# Shaping a minibinder against a Paracoccaceae glutaredoxin

The target is a glutaredoxin family protein from Paracoccaceae, or possibly one domain of it.

Target sequence: MSHSNVEIYTTPTCPDCATLKRWLAAQGVHYVERDLTNPRIAEEARRRTGLRVAPITLVDGKAIWGTAAQQLPRLRRLLAADHAF

The starting design is a 79-residue minibinder: SMAEYVVAMLFQDGTEETRIITAKSILEALAIVLKEYKDLAKVRIRRVGEKRAHFYNVYEDKKGNLSGKARGVRPDPDQ

Folding the sequences together gives this model.
């Protein structure tokens, strides 16, 4: 079974973040949430991705950003329960 | 000694490719494709003639270096 490491950088009032978290939970995908209102977390996101604006989803260390609508097509393919990968 | 490996690849954009790679081991075949393709997301590798395949997620570290994380050995779904 192929499991991806998933992290998501969020802020408390981010609708796209809420949408992505609901989708991840519905798929049964375990993820680590990182709160960008913490300055250390914001600096970490900048260092890792060059970005400080939520949402940022990391799948096995690769950053995906943009609105939930922009991210979901790629997340669906990468996180699909497809036994081929 | 060299063998032939069926290497199935999933790219970050969702596209797929499969190649036969001649290598000394599964790990060498993996290293070859990680060096050649910078946009890999997942890799499945099976030695020609065997039934089980090795599954890897391609991980990018904080410096941008790519490596394969082993995710299991199971029957090749293409067999």
């Amino acid at each position: 079974m192929s499991h991806s490491n998933v992290e998501i950088y969020t802020t408390p009032t981010c609708p796209d973040c809420a949408t992505l978290k609901r989708w991840l939970a519905a798929q049964g995908v375990h993820y680590v949430e990182r709160d960008l209102t913490n300055p250390r977390i914001a600096e970490e996101a900048r260092r890792r991705t060059g970005l400080r604006v939520a949402p940022i989803t990391l799948v096995d260390g690769k950053a995906i950003w943009g609105t939930a609508a922009q991210q979901l097509p790629r997340l669906r393919r990468l996180l699909a329960a497809d036994h081929a990968f | 000694s060299m063998a032939e490996y069926v290497v199935a690849m999933l790219f970050q954009d969702g596209t797929e490719e499969t190649r036969i790679i001649t290598a000394k081991s599964i790990l060498e075949a993996l290293a070859i494709v990680l060096k050649e393709y910078k946009d890999l997301a997942k890799v499945r590798i099976r030695r020609v003639g065997e039934k089980r395949a090795h599954f890897y997620n391609v991980y990018e570290d904080k410096k941008g270096n790519l490596s394969g994380k082993a995710r299991g050995v199971r029957p090749d779904p293409d067999q």

The site on the target combines a stretch running from D60 into a strand, a helix bearing R74, R77 and L78, and both chain ends, including the C-terminal tail from D82 to F85. Every structure and outcome here is a computed view of the interface, not a laboratory measurement.

Each candidate makes one edit to the binder and is compared with the incumbent, the best design so far. An edit is carried forward only when its candidate takes over.

## Around the target's terminal phenylalanine

The binder's E16, on its second strand, forms a salt bridge with target R77 and rests against target F85. If we introduce E16P, we see far looser predicted binding. No reliable complex emerges. Proline removes the charge and lacks the backbone NH used in strand pairing, so both interface and fold may suffer.

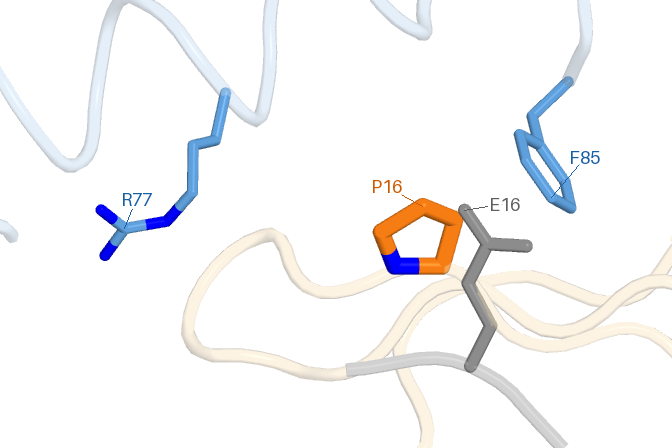
E16P beside target R77 and F85, with the old side chain gray, the new one orange and target residues blue. In every panel, a dashed line is a polar contact in that particular model; only those that persist from model to model count as bonds in the text.

E16K reverses the charge of the same glutamate that pairs with target R77. Here the binder ends up binding far worse in the prediction, and its placement is uncertain. Lysine suits a strand but would face a positive arginine, which suggests that the lost salt bridge matters in both substitutions.

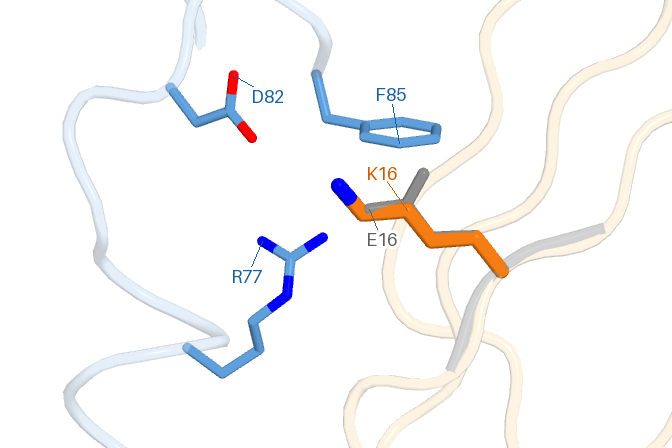
E16K laid onto the incumbent's pose, with target R77, D82 and F85.

On the third strand, binder R44 hydrogen-bonds to the backbone of target A84 and lies against F85. If R44Q were made, predicted binding would be severely compromised. The variant finds no convincing docking arrangement. Glutamine can donate hydrogen bonds too, but probably lacks the reach or charge to hold the tail.

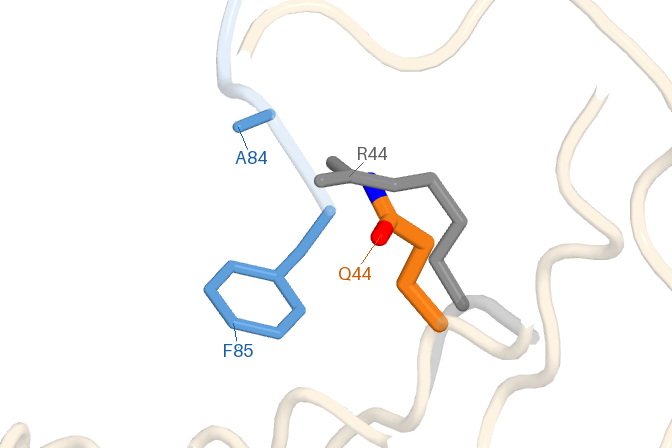
R44Q with target A84 and F85.

L10W alters a first-strand leucine that touches target F85. Its predicted affinity falls sharply, and no dependable binding geometry remains. Tryptophan is also hydrophobic, but its broad, rigid ring may not fit the space leucine occupies.

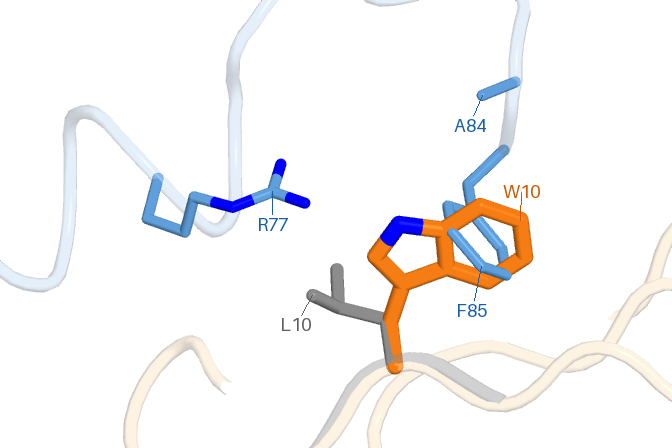
L10W laid onto the incumbent's pose, with target R77, A84 and F85.

## The edge of the target's sheet

Binder E60, on the fourth strand, makes a backbone-to-backbone hydrogen bond with target D60, and both leans on and forms a salt bridge with target K62. Assuming the binder acquires E60L, the modelled complex is more stable, and this candidate becomes the incumbent.

Leucine keeps the backbone bond and lies across target G61 and K62. The binder's V58 gains a backbone hydrogen bond to target K62, and the binder's own K62 pairs with target E44. Meanwhile, binder Q12 loses a hydrogen bond to target R74, and binder N57 its packing against D60. Exposed salt bridges are often worth little, because water competes for both charges, so a snug nonpolar fit plausibly outweighs the one given up.

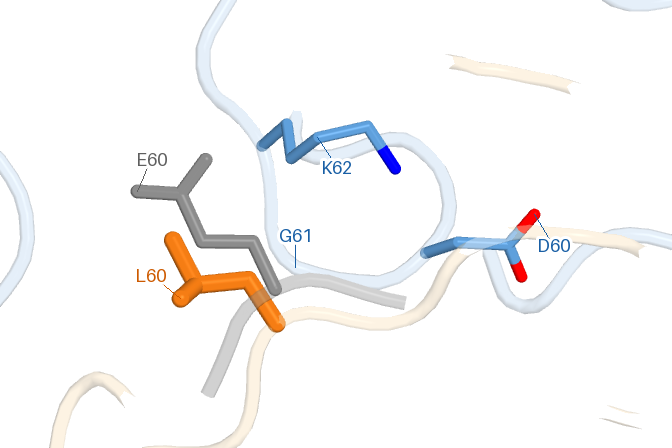
E60L with target D60, G61 and K62.

## The tail and its neighboring helix

Binder K42 hydrogen-bonds to the backbone of target L78 and flanks F85. With K42R in place, the binder is expected to bind far worse. Arginine still touches F85, bonds to its backbone and forms a salt bridge with target D82, while binder R71 gains contacts with target H3 and F85. However, the L78 bond goes, and target R77 loses both its packing with binder L10 and its salt bridge with E16. The new contacts seem to come at the expense of the grip on the helix.

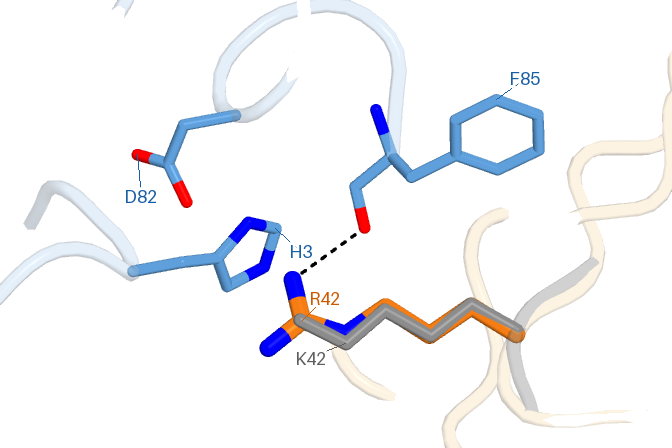
K42R with target H3, D82 and F85, the old binder laid onto the new pose.

The binder's R74, on its fifth strand, donates a hydrogen bond to the backbone of target H83. If we introduce R74N, the prediction shows looser binding. Asparagine makes no lasting contact with the target, probably because it is too short to reach the tail.

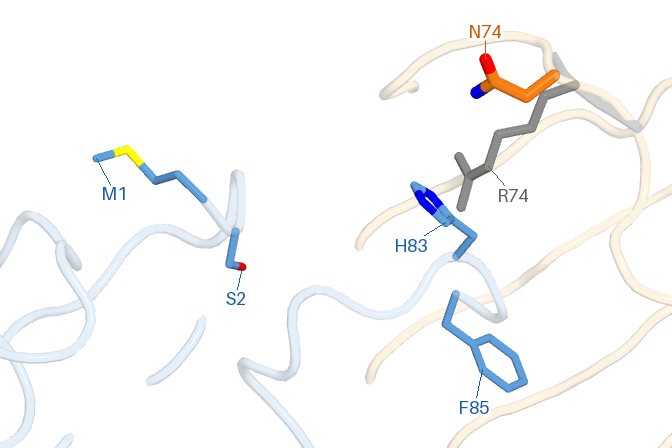
R74N with target M1, S2, H83 and F85.

Binder F11, on the first strand, only grazes target L78. As for F11Y, the binder ends up with better predicted binding, so the new incumbent carries E60L+F11Y. Tyrosine is just as peripheral. Elsewhere, binder E16 comes near the like-charged target D82, and binder N57 loses a hydrogen bond to the backbone of target H3. These contacts do not explain the gain.

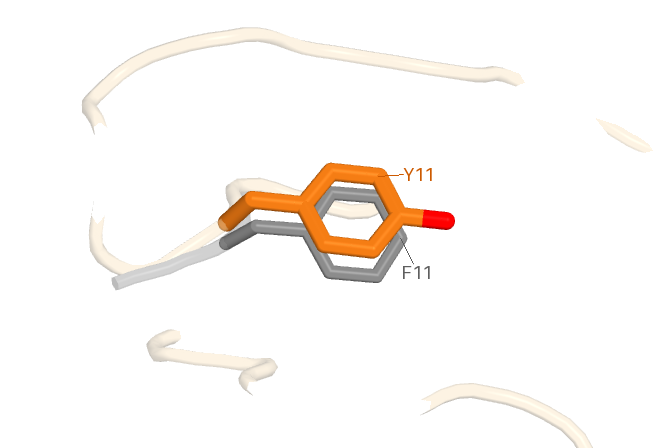
F11Y, with no target residue close enough to be drawn.

On the fourth strand, binder F55 sits against target F85. If F55M were made, binding would be expected to weaken. Methionine keeps that contact, and binder E16 is no longer close to target D82. A flexible chain probably supports the target's ring less well than another flat aromatic ring does.

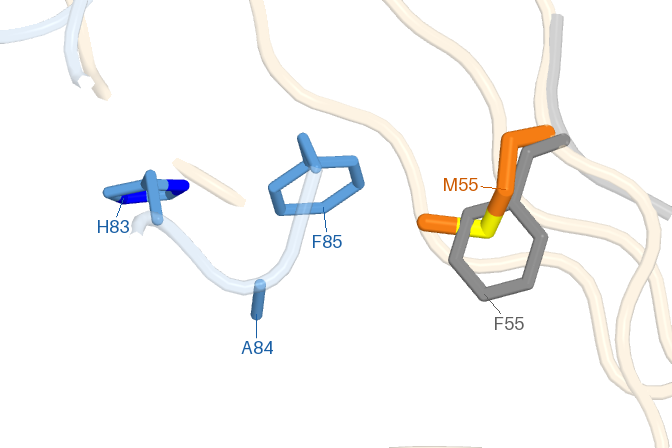
F55M with target H83, A84 and F85.

In the incumbent, binder L10 nestles among target R77, L78 and F85. With L10K, predicted affinity is badly compromised, and the complex has no well-defined arrangement. Lysine would put a charge into a largely nonpolar cluster, next to an arginine of the same sign.

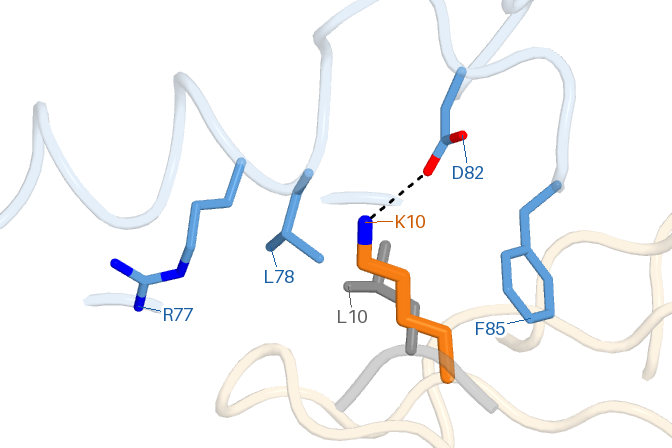
L10K with target R77, L78, D82 and F85.

Binder V43 lies on the third strand and has only glancing contact with target F85. Assuming the binder acquires V43I, the computed complex is about as stable as before, and the incumbent stays. Isoleucine is equally marginal, though binder P77 loses its contact with target H83. Both side chains suit a strand, and the extra carbon appears to add nothing useful.

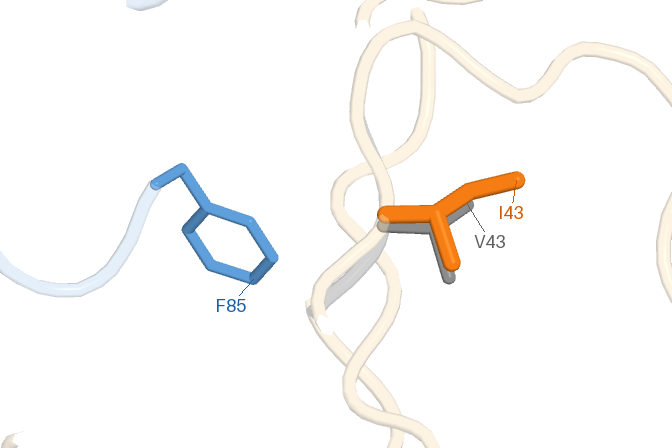
V43I with target F85.

## Between the sheet edge and the helix

Binder L60 covers target G61 and K62 while its backbone bonds to D60. With L60R in place, the binder is predicted to bind much worse, and no trustworthy pose is found. Arginine would replace a nonpolar contact with a positive charge beside the target's lysine, a likely source of repulsion.

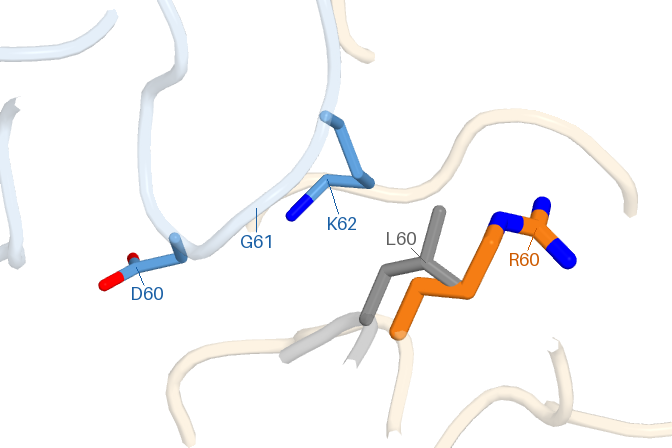
L60R laid onto the incumbent's pose, with target D60, G61 and K62.

L10Q puts a neutral, polar side chain where the binder's leucine meets target R77, L78 and F85. If we introduce it, we see far looser modelled binding, with no settled position on the target. Glutamine is near leucine in size, so the likely cost is shielding a polar amide from water.

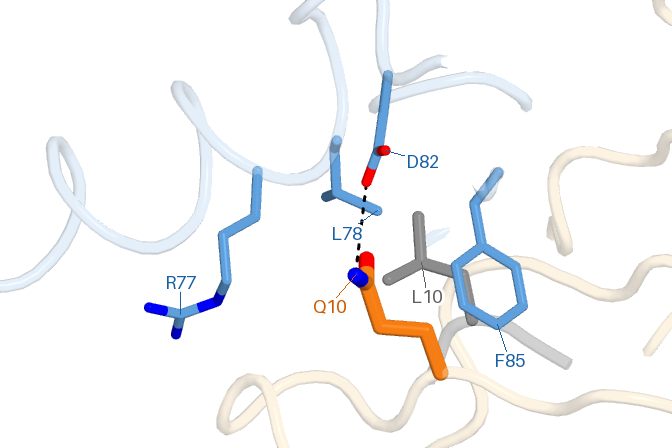
L10Q with target R77, L78, D82 and F85.

L60V shortens the binder leucine that lies over target G61 and K62. The binder ends up binding worse in the model. Valine retains both contacts and the backbone bond to D60, and binder N57 regains its bond to the backbone of target H3. Being nonpolar seems insufficient, as leucine's extra reach probably gives a closer fit.

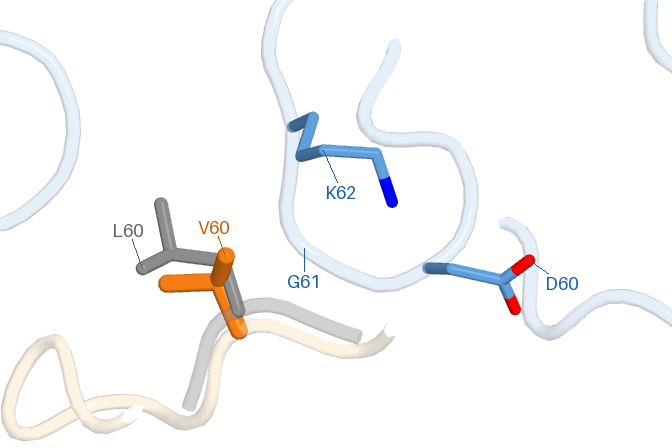
L60V with target D60, G61 and K62.

If K42H were made, replacing the binder lysine that bonds to the backbone of target L78 and borders F85, predicted binding would be heavily compromised. The docking becomes unreliable. Histidine is shorter and mostly uncharged. Taken with the arginine result, this suggests that the spot needs lysine's particular length and compact, charged tip.

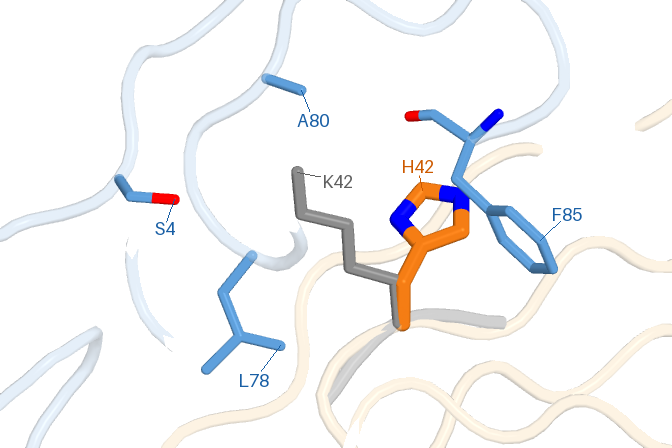
K42H laid onto the incumbent's pose, with target S4, L78, A80 and F85.

L10V trims the binder leucine in contact with target R77, L78 and F85. Expected affinity drops steeply, and no credible complex is modelled. Valine may leave a gap where tryptophan would crowd, so this position appears to select for shape as well as hydrophobicity.

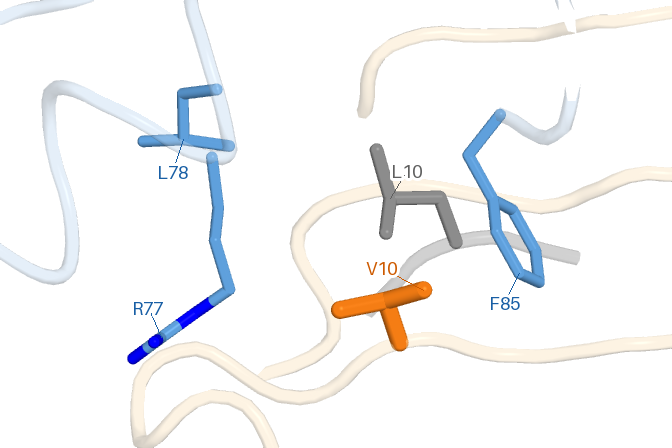
L10V with target R77, L78 and F85.

## The rim of the interface

Assuming the binder acquires R74V, in place of the arginine bonded to the backbone of target H83, the predicted complex is far less stable. Its geometry is left in doubt. Valine is short like asparagine and cannot form side-chain hydrogen bonds at all, which may explain the larger penalty.

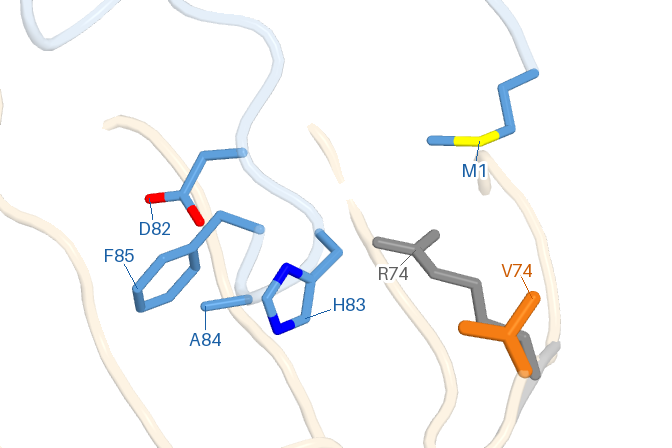
R74V laid onto the incumbent's pose, with target D82, H83, A84 and F85.

Binder Q12 sits in a loop, resting on target K62. With Q12R in place, the model has the binder binding far worse. Arginine touches both K62 and L78 of the target, but binder L10 and E16 lose their hold on target R77, and binder K42 loses its bond to L78. A longer, positive side chain in this basic region probably dislodges the neighboring contacts.

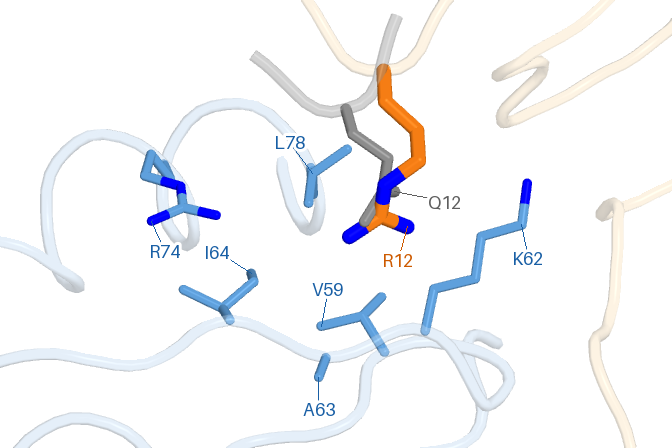
Q12R with target K62, I64, R74 and L78.

Binder R71, on the fifth strand, merely brushes target S2 in the incumbent. If we introduce R71A, predicted binding is far looser, and no clear binding mode survives. So faint a contact does not account for this, although the arginine might support the binder's own structure.

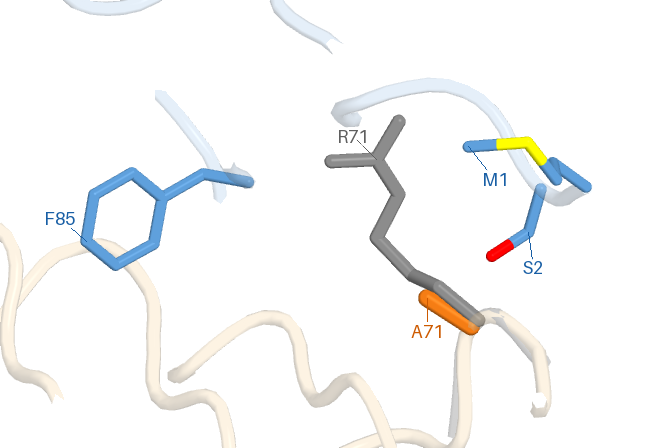
R71A laid onto the incumbent's pose, with target M1, S2 and F85.

## The whole interface

The best design overall carries E60L+F11Y. It is predicted to bind far better than the starting design, with a confidently modelled interface.

Final sequence: SMAEYVVAMLYQDGTEETRIITAKSILEALAIVLKEYKDLAKVRIRRVGEKRAHFYNVYLDKKGNLSGKARGVRPDPDQ

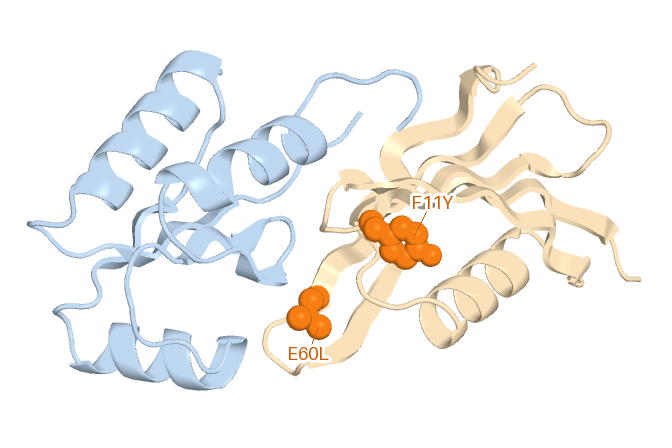
The final complex, with the target pale blue, the binder pale orange and the side chains changed by E60L+F11Y as orange spheres.

The predictions favor a binder that cradles the target's F85 while holding the adjacent helix. That calls for leucine at binder position 10, an aromatic ring at 55, and glutamate at 16 to pair with target R77. Long, positive side chains bond to the target's backbone: lysine at 42 to L78, arginine at 44 to A84, and arginine at 74 to H83.

At the sheet edge, the predictions favor a backbone hydrogen bond to target D60, with leucine at binder position 60 covering target G61 and K62. They also prefer tyrosine at 11 and arginine at 71, for reasons the contacts leave open, while 43 accepts valine or isoleucine.

They disfavor new positive charge at binder positions 10, 12, 16 and 60, all near basic target residues, as well as proline at 16, resizing either leucine or shortening the side chains that reach the target's backbone. Even lysine to arginine at 42 is costly in the model, where added contacts do not make up for a loosened hold on target R77 and L78.